Target, a Fido domain-containing protein from Rhodoplanes: MLDLAAIEASLRVVAHAFVRLNLSLQDLRESPDEGWIDRMMAGYAAVDDLVHRKVDLFAFGHLRDWLELNALVLCGTDAVVRADAAGHLAATEQRFYERADGGIRDIVEWHALHAHETPWRRAAGVYIRMLSTPELFVEGNHRTGTLIMSWVLAREGLPPIALTLDNAKALLDWSGVFKARSKAGLRLRLEMPWLKNRFAAVLEQSACPAFRRAGVRPGAAV

Starting nanobody: EVQLVESGGGLVQAGGSLRLFCAASGFTFSKARMAWLRQAPGKRREWVALILSDGSTAYADSVKDRFTISRDNAKNTVSLQMNSLKPEDTAIYFCARTKNGRYDLWGQGTQVTVSS

Here is the predicted structure of the unmutated complex.
């Protein structure tokens, strides 16, 4: 389960330091728009609920939860904001279900073939598939991807992924590497085992046990 | 100066065609996501078409198969080809840039009037 208070505190620390952090990145990023932390926290709360309810994001009937996580990071919960974004959300849904060399089918099939791997490697691979071209969503791929990785990890009792001052450079710089890869052709297919394993190590080093809520452990403690 | 300027509106007979243009300046157009919206008198503004930086498109059901959005990154323009026009297509048409699911830059709008 997720410690939402700890995650929010960390995001606010990162936001306060954003200008200095941004100068250290391989590529400069745009300043976050107002309210981005609140939207991300809505996303982390939804992930915590999915973990609590034991929802399988890869199962038939739950693929639409990916779209809801993306809508949360972009629009939050405000009905007026979502109504104004209707065209964007429609375009995202069309792209999400595309069957060519992208879309949700690519990710579900990849994950099924790699289900035997560690949660770190599965989270890394899913993230790479989300961000590589064509990206899964119209926008918000790295933010939504962070939520999806957090679900993969937290359902296995591992810490979710959220930005800290210590991990932000690595996570943001690696996201740029993955966006420069294309699913078309053979190059990503050949590199994927190495990229996935390398990024899985980055995720494990980036994980913060404080973001995992100490839940009831009746089987372990009692 | 960051701006969007629409043109090409006018009066057209039902069943006719019209092409709208939107000239963009002051930002990296080739990486931008662009949309057309419209507002009929007394109605809320509604989304019509979206074009992504990679050229992929999406359309509202009411205009699907009649309207075509396209972009020219060399000229920094987005256009909307409107065919088989109906009186209910009468509206002010707006060009907009989208970011984070929101429209953060708008043109002034161009009037399209479809007579019966």
């Amino acid at each position: 389960m997720l410690d939402l208070a700890a995650i929010e505190a960390s995001l606010r620390v990162v936001a306060h330091a954003f200008v200095r952090l941004n100068l250290s990145l391989q590529d400069l990023r745009e300043s976050p728009d107002e309210g981005w932390i609140d939207r991300m926290m809505a996303g982390y709360a939804a992930v915590d609920d999915l973990v609590h309810r034991k929802v399988d994001l890869f199962a038939f009937g739950h693929l639409r939860d990916w779209l809801e996580l993306n809508a949360l990071v972009l629009c939050g919960t405000d009905a007026v904001v979502r109504a104004d974004a209707a065209g964007h959300l429609a375009a995202t849904e069309q792209r999400f279900y595309e069957r060519a060399d992208g879309g949700i089918r690519d990710i579900v099939e990849w994950h099924a073939l790699h289900a035997h791997e560690t949660p770190w490697r599965r989270a890394a691979g899913v993230y790479i598939r989300m961000l590589s071209t064509p990206e899964l969503f119209v926008e918000g791929n790295h933010r939504t991807g962070t939520l999806i990785m957090s679900w993969v990890l937290a359902r296995e009792g591992l810490p979710p992924i959220a930005l800290t001052l210590d991990n932000a450079k690595a996570l943001l710089d690696w996201s740029g590497v993955f966006k420069a890869r294309s699913k078309a052709g053979l190059r990503l297919r050949l590199e994927m085992p190495w990229l996935k394993n390398r990024f899985a190590a980055v995720l494990e080093q980036s994980a913060c046990p404080a973001f995992r809520r100490a839940g009831v452990r009746p089987g372990a403690a009692v | 100066e960051v701006q969007l300027v629409e043109s090409g509106g006018g009066l057209v007979q039902a069943g006719g065609s019209l092409r709208l243009f939107c000239a963009a300046s002051g930002f990296t157009f080739s990486k931008a996501r662009m949309a057309w919206l419209r507002q009929a008198p007394g109605k809320r503004r509604e989304w019509v078409a979206l074009i992504l930086s990679d050229g992929s498109t999406a359309y509202a059901d009411s205009v699907k198969d009649r309207f075509t959005i396209s972009r020219d990154n060399a000229k920094n323009t987005v256009s909307l080809q409107m065919n088989s026009l109906k009186p209910e297509d009468t509206a002010i048409y707006f060009c907009a840039r989208t970011k984070n699911g929101r429209y953060d830059l708008w043109g002034q709008g161009t009037q399209v009037t479809v007579s019966s």

The site was mostly helical. It included the target's Gly87 to Arg95, a loop carrying Val138 and Glu139, and the acidic Glu30 and Asp33. Numbering is sequential along each chain and follows no antibody scheme. All structures and effects here were computed, and none was measured in an experiment.

The first mutant carried G101N in CDR3, where the glycine had only grazed the target's Ala85, His88 and Glu139. Modeling suggested that the binder lost affinity, so the starting design remained the incumbent, meaning the best so far. Asn101 lay against target Leu74 and His88 and made a backbone hydrogen bond to Glu139, but the binder's Asn100 lost its hydrogen bond to target Arg143. The added packing may have been too little to pay for that loss and for burying an amide.

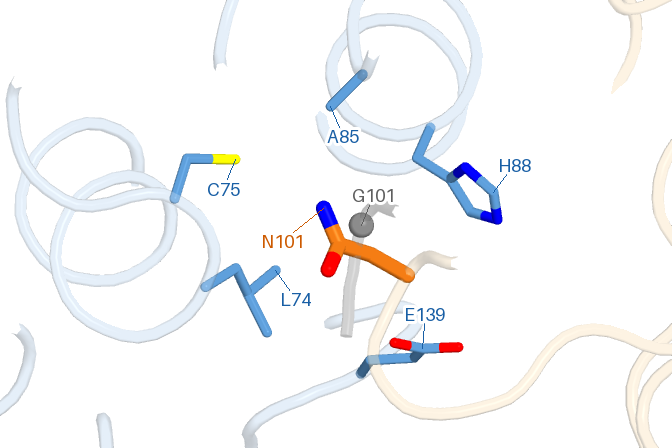
G101N near target Leu74, His88 and Glu139, with the old side chain gray, the new one orange and target residues blue. The close-ups each come from a single predicted structure, whose polar contacts are dashed; the discussion ignores those that don't recur across predictions.

A58L+K99F replaced a CDR2 alanine resting on target Ala91 and a CDR3 lysine salt-bridged to target Glu30. Predicted affinity stood about level with the incumbent's, and neither change was kept. Leu58 reached target Gln94 and Arg95 as well as Ala91, while Phe99 traded the salt bridge for contact with target Asp33. A gain and a loss may have cancelled, or both changes may have mattered little.

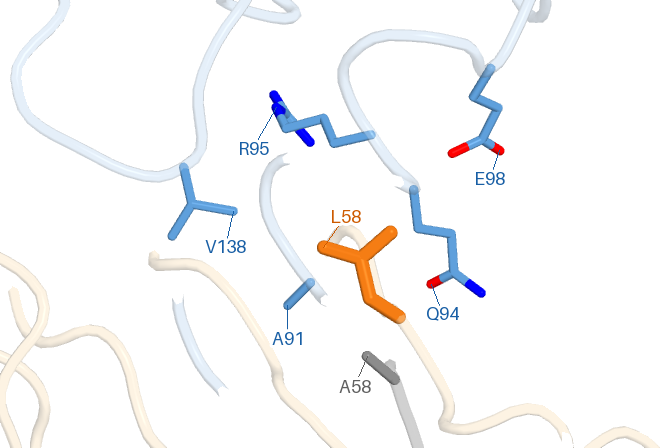
A58L beside target Ala91, Gln94 and Arg95.

N100R altered a CDR3 asparagine that hydrogen-bonded to target Arg143 and, through its backbone, to target Glu139. This change was predicted to weaken binding and was dropped. The mutant could not be placed reliably on the target, so its contacts are unknown. Putting a positive charge beside target Arg143 was a plausible cause.

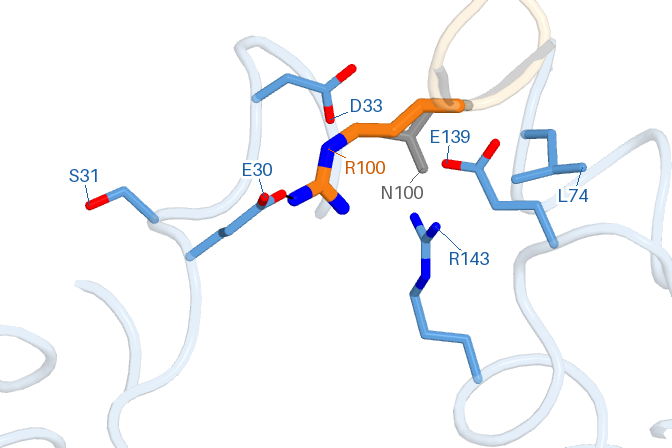
N100R with target Glu30, Asp33, Glu139 and Arg143.

L50F enlarged a CDR2 leucine that sat against target Ala91. Computed binding afterward was about the same, and the leucine stayed. Phe50 touched target His88 and Val138 in addition to Ala91, and the binder's Leu52 picked up target Arg95. The contacts did not explain why this wider footprint brought no benefit.

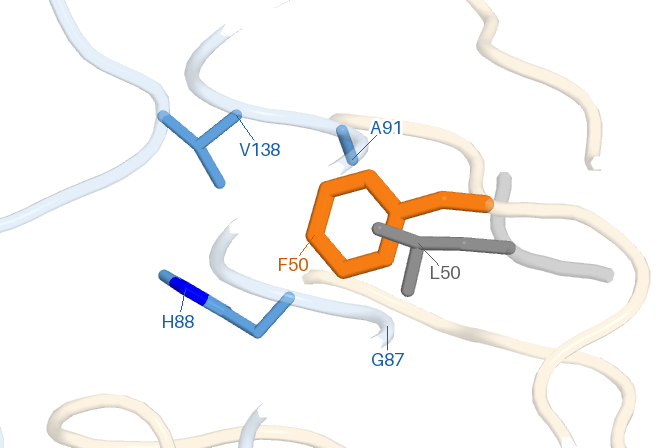
L50F among target His88, Ala91 and Val138.

G101Q returned to the glycine that skimmed target Ala85, His88 and Glu139. With the incumbent as reference, modeled affinity decreased, and the change was discarded. Gln101 made a backbone hydrogen bond to target His88 and packed against it and Leu89, while the binder's Leu50 also met that histidine. As with asparagine, the amide showed no side-chain hydrogen bond to the target, so it may have shed water for little return.

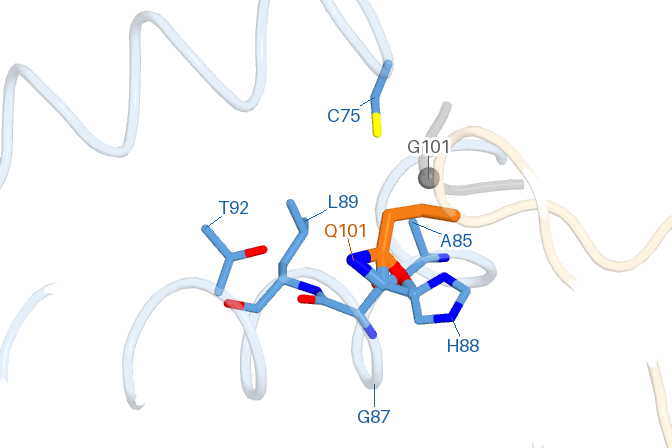
G101Q near target His88, Leu89 and Thr92.

L52E+D54E changed two CDR2 residues, a leucine lying on target Val138 and an aspartate paired with target Arg95. Modeling suggested a large loss of affinity, and the incumbent stood. No dependable binding geometry emerged. A carboxylate would be a poor partner for valine, and the longer acid at position 54 might have misaligned the salt bridge, but neither change was tested alone.

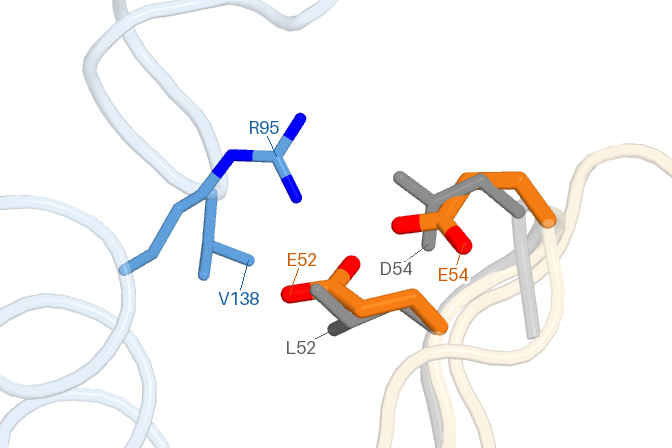
L52E+D54E laid onto the earlier design's pose, with target Arg95 and Val138.

R102Y removed a CDR3 arginine that formed a salt bridge with target Asp33 and a hydrogen bond to the backbone of target Leu74, though it also lay near the target's like-charged Arg39. Predicted affinity fell far below the incumbent's, so the arginine stayed. The mutant's placement was too uncertain to read. Presumably the arginine's polar contacts were worth more than any relief from repulsion.

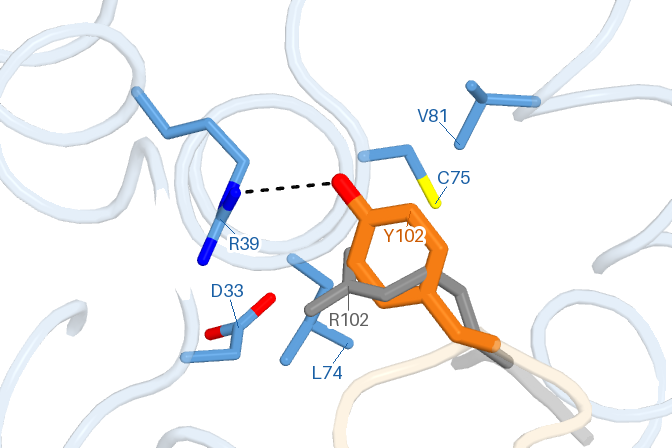
R102Y with target Asp33, Arg39 and Leu74.

A58F put an aromatic ring in place of the alanine that touched target Ala91. This change was predicted to strengthen binding, and the mutant became the incumbent. Phe58 spread across target Ala91, Gln94, Arg95 and Val138. Elsewhere, binder Asn100 gained contact with target Leu74, and binder Lys99 lost its salt bridge to target Glu30. The ring probably helped by spanning from the helix to the Val138 loop, which leucine had not done in the earlier double mutant.

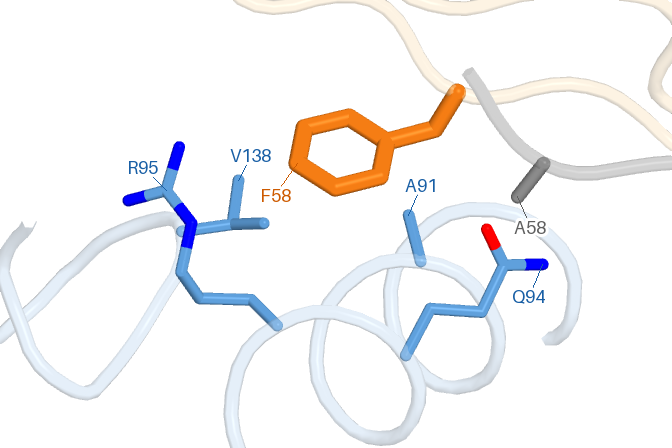
A58F with target Ala91, Gln94, Arg95 and Val138.

F58G then removed the side chain covering target Ala91, Gln94, Arg95 and Val138. Computed binding was much weaker, and Phe58 was retained. Gly58 made only glancing contact with target Gln94. The binder's Trp47 and Leu50 gained contacts on the helix and its Lys99 salt bridge returned, but these did not compensate. Lost packing was the likely cause, perhaps compounded by glycine's flexibility.

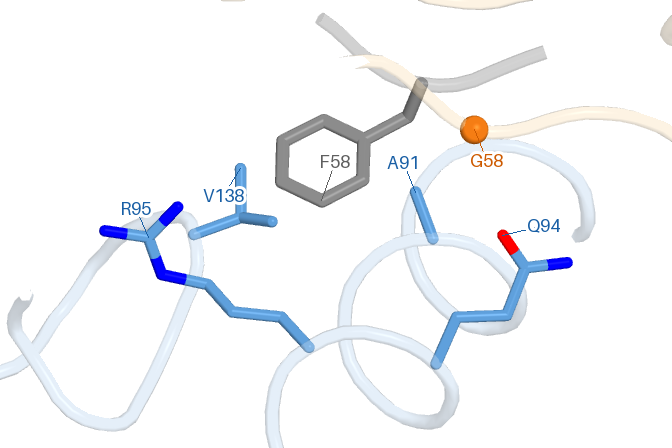
F58G with target Ala91, Gln94, Arg95 and Val138.

S56N+R102K combined two conservative changes. In CDR2, Ser56 had hydrogen-bonded to target Arg95, while the binder's Arg102 had engaged target Asp33, Val81 and the Leu74 backbone. Relative to the incumbent, predicted affinity decreased sharply, and both changes were dropped. Asn56 merely brushed target Arg95 and Asp101. Lys102 kept the salt bridge to target Asp33 and stayed near Arg39, but lost the Leu74 and Val81 contacts. Charge alone may not have sufficed at position 102, although the lost serine bond could also have been responsible.

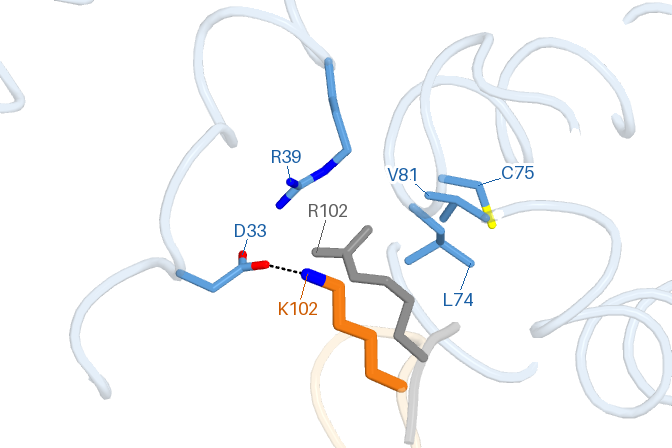
R102K near target Asp33, Arg39, Leu74 and Val81.

R33Y exchanged a CDR1 arginine that lay against target Glu139 and formed a salt bridge with it. Modeling suggested that the binder gained affinity, and the change was carried forward with A58F. Tyr33 packed against target Val138 and Glu139 and hydrogen-bonded to the Val138 backbone. Binder Lys99 switched from the backbone of target Ser31 to a salt bridge with Glu30, and binder Asn100 lost a hydrogen bond to target Asp33. A ring anchored by its hydroxyl apparently suited this loop better than a flexible ion pair.

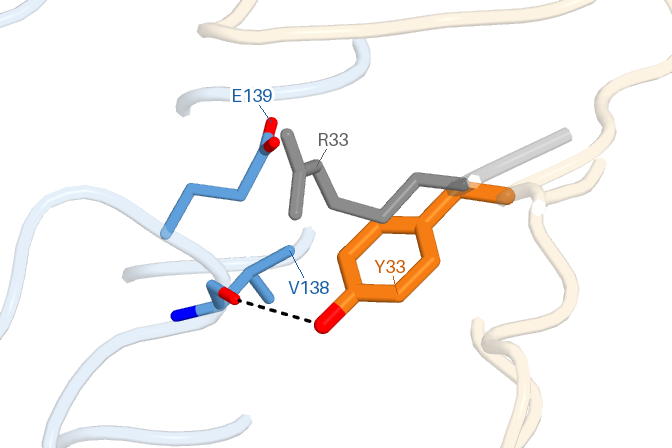
R33Y beside target Val138 and Glu139.

N100R+Y103R replaced the asparagine bonded to target Glu139 and Arg143, along with a CDR3 tyrosine in light contact with target Asp84, Gly87 and His88. Modeled affinity stood far below the incumbent's, and the pair was rejected. Salt bridges nevertheless appeared from binder Arg100, Arg103 and Asp54 to target Glu30, Asp84 and Arg95, respectively. However, Arg100 now faced target Arg143 with a like charge where there had been a hydrogen bond. Repulsion there would fit the earlier N100R result, though Y103R may have contributed.

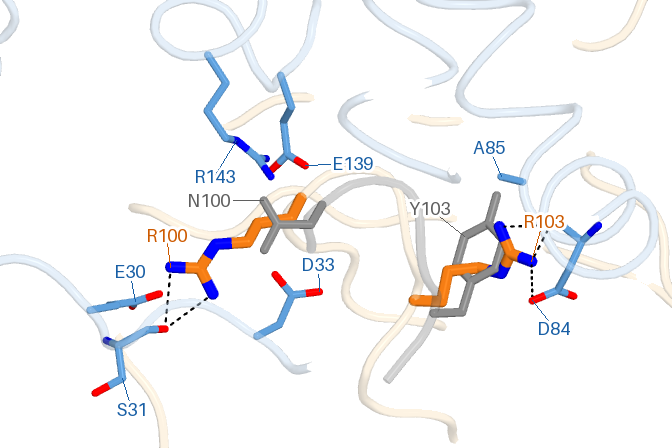
N100R+Y103R with target Glu30, Asp84, Glu139 and Arg143.

Y33H put a smaller ring where tyrosine had covered target Val138 and Glu139 and bonded to the Val138 backbone. The change was predicted to weaken binding, so Tyr33 stayed. His33 kept only the Glu139 contact, and the binder's Ser56 and Phe58 let go of target Arg95, although some contacts formed elsewhere. Histidine was probably too short to reach the backbone as the tyrosine hydroxyl had.

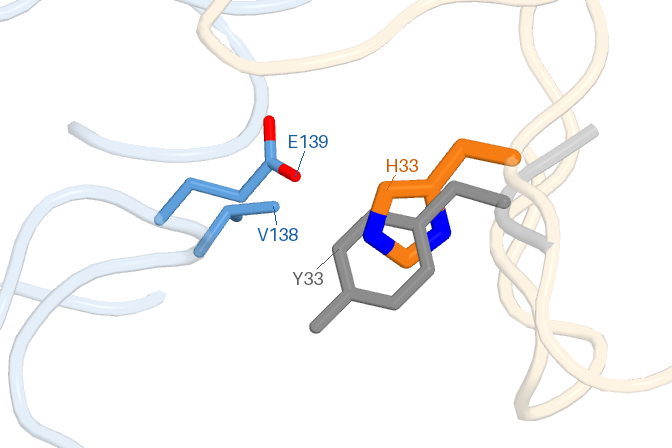
Y33H beside target Val138 and Glu139.

S53N+G101Y changed a CDR2 serine with no consistent target contact and the CDR3 glycine, which by now made a backbone hydrogen bond to target Glu139. Computed binding was much stronger, and this mutant became the incumbent. Asn53 still had no steady partner. Tyr101 hydrogen-bonded to target Asn70 and Thr92 and nestled among Leu74, Cys75, His88, Leu89, Val138 and Glu139. The binder's Thr98 and Tyr103 closed on target His88, while its Arg102 lost the salt bridge to target Asp33. The contacts suggested that tyrosine filled a pocket and satisfied polar groups that the amides had missed, but no mutant separated it from S53N.

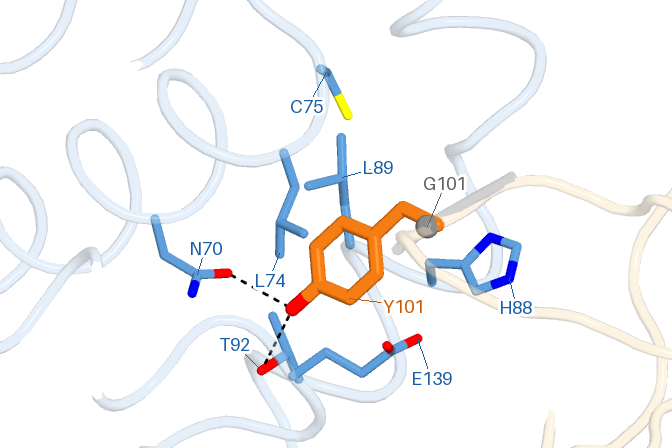
G101Y among target Asn70, Leu74, His88, Leu89 and Thr92.

T98I swapped out a CDR3 threonine that both touched and hydrogen-bonded to target His88. With the incumbent as reference, predicted affinity decreased greatly, and the threonine was kept. The model gave no trustworthy arrangement of the complex. Isoleucine is also branched but is bulkier and lacks the hydroxyl, so a lost hydrogen bond or crowding at the histidine could have been the cause.

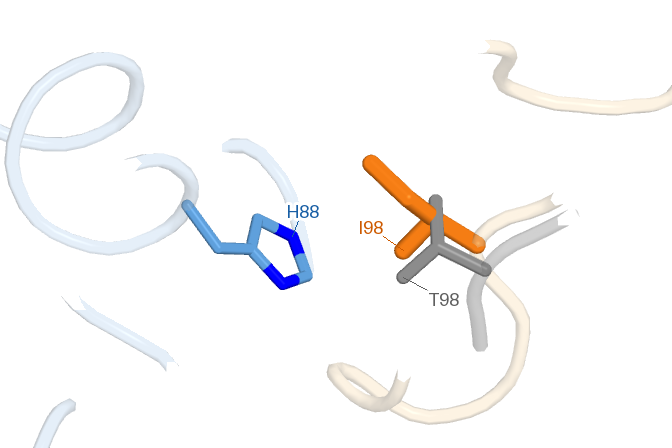
T98I next to target His88.

The best design overall carried R33Y+S53N+A58F+G101Y. It had a confidently modeled interface and was predicted to bind far better than the starting nanobody.

Final sequence: EVQLVESGGGLVQAGGSLRLFCAASGFTFSKAYMAWLRQAPGKRREWVALILNDGSTFYADSVKDRFTISRDNAKNTVSLQMNSLKPEDTAIYFCARTKNYRYDLWGQGTQVTVSS

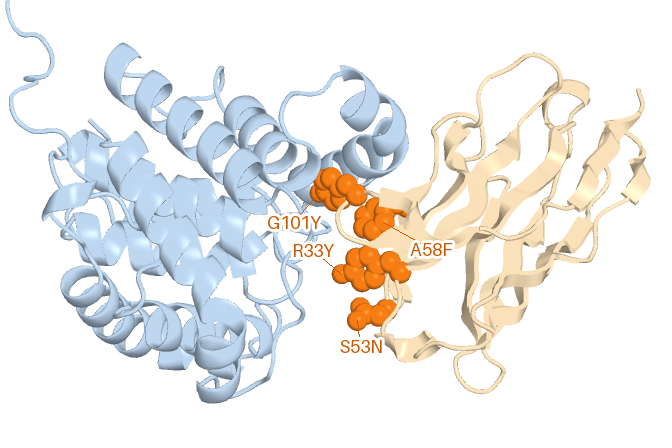
The whole final complex, with the target pale blue, the binder pale orange and the side chains that differ from the start as orange spheres.

For this target, the predictions favored aromatic side chains at particular binder positions. These were tyrosine at 33 to reach the target's Val138 backbone, phenylalanine at 58 to span its Ala91 helix and Val138 loop, and tyrosine at 101, tested only alongside Asn53, to fill the pocket by its Asn70 and Thr92. Around them, the models favored keeping the binder's hydrogen-bonding residues: Thr98 for target His88, Asn100 for target Arg143 and Glu139, and Arg102 for the target's Leu74 backbone. Support for keeping binder Leu52, Asp54 and Ser56 came only from double mutants.

The predictions disfavored amides at binder position 101, glycine at 58, histidine in place of Tyr33, isoleucine at 98, arginine at 100 and paired glutamates at 52 and 54. Rings did not help everywhere, since phenylalanine was neutral at 50 and tyrosine was costly at 102. Extra salt bridges were also a poor guide to predicted affinity, which seemed to depend more on close packing and well-placed hydrogen bonds.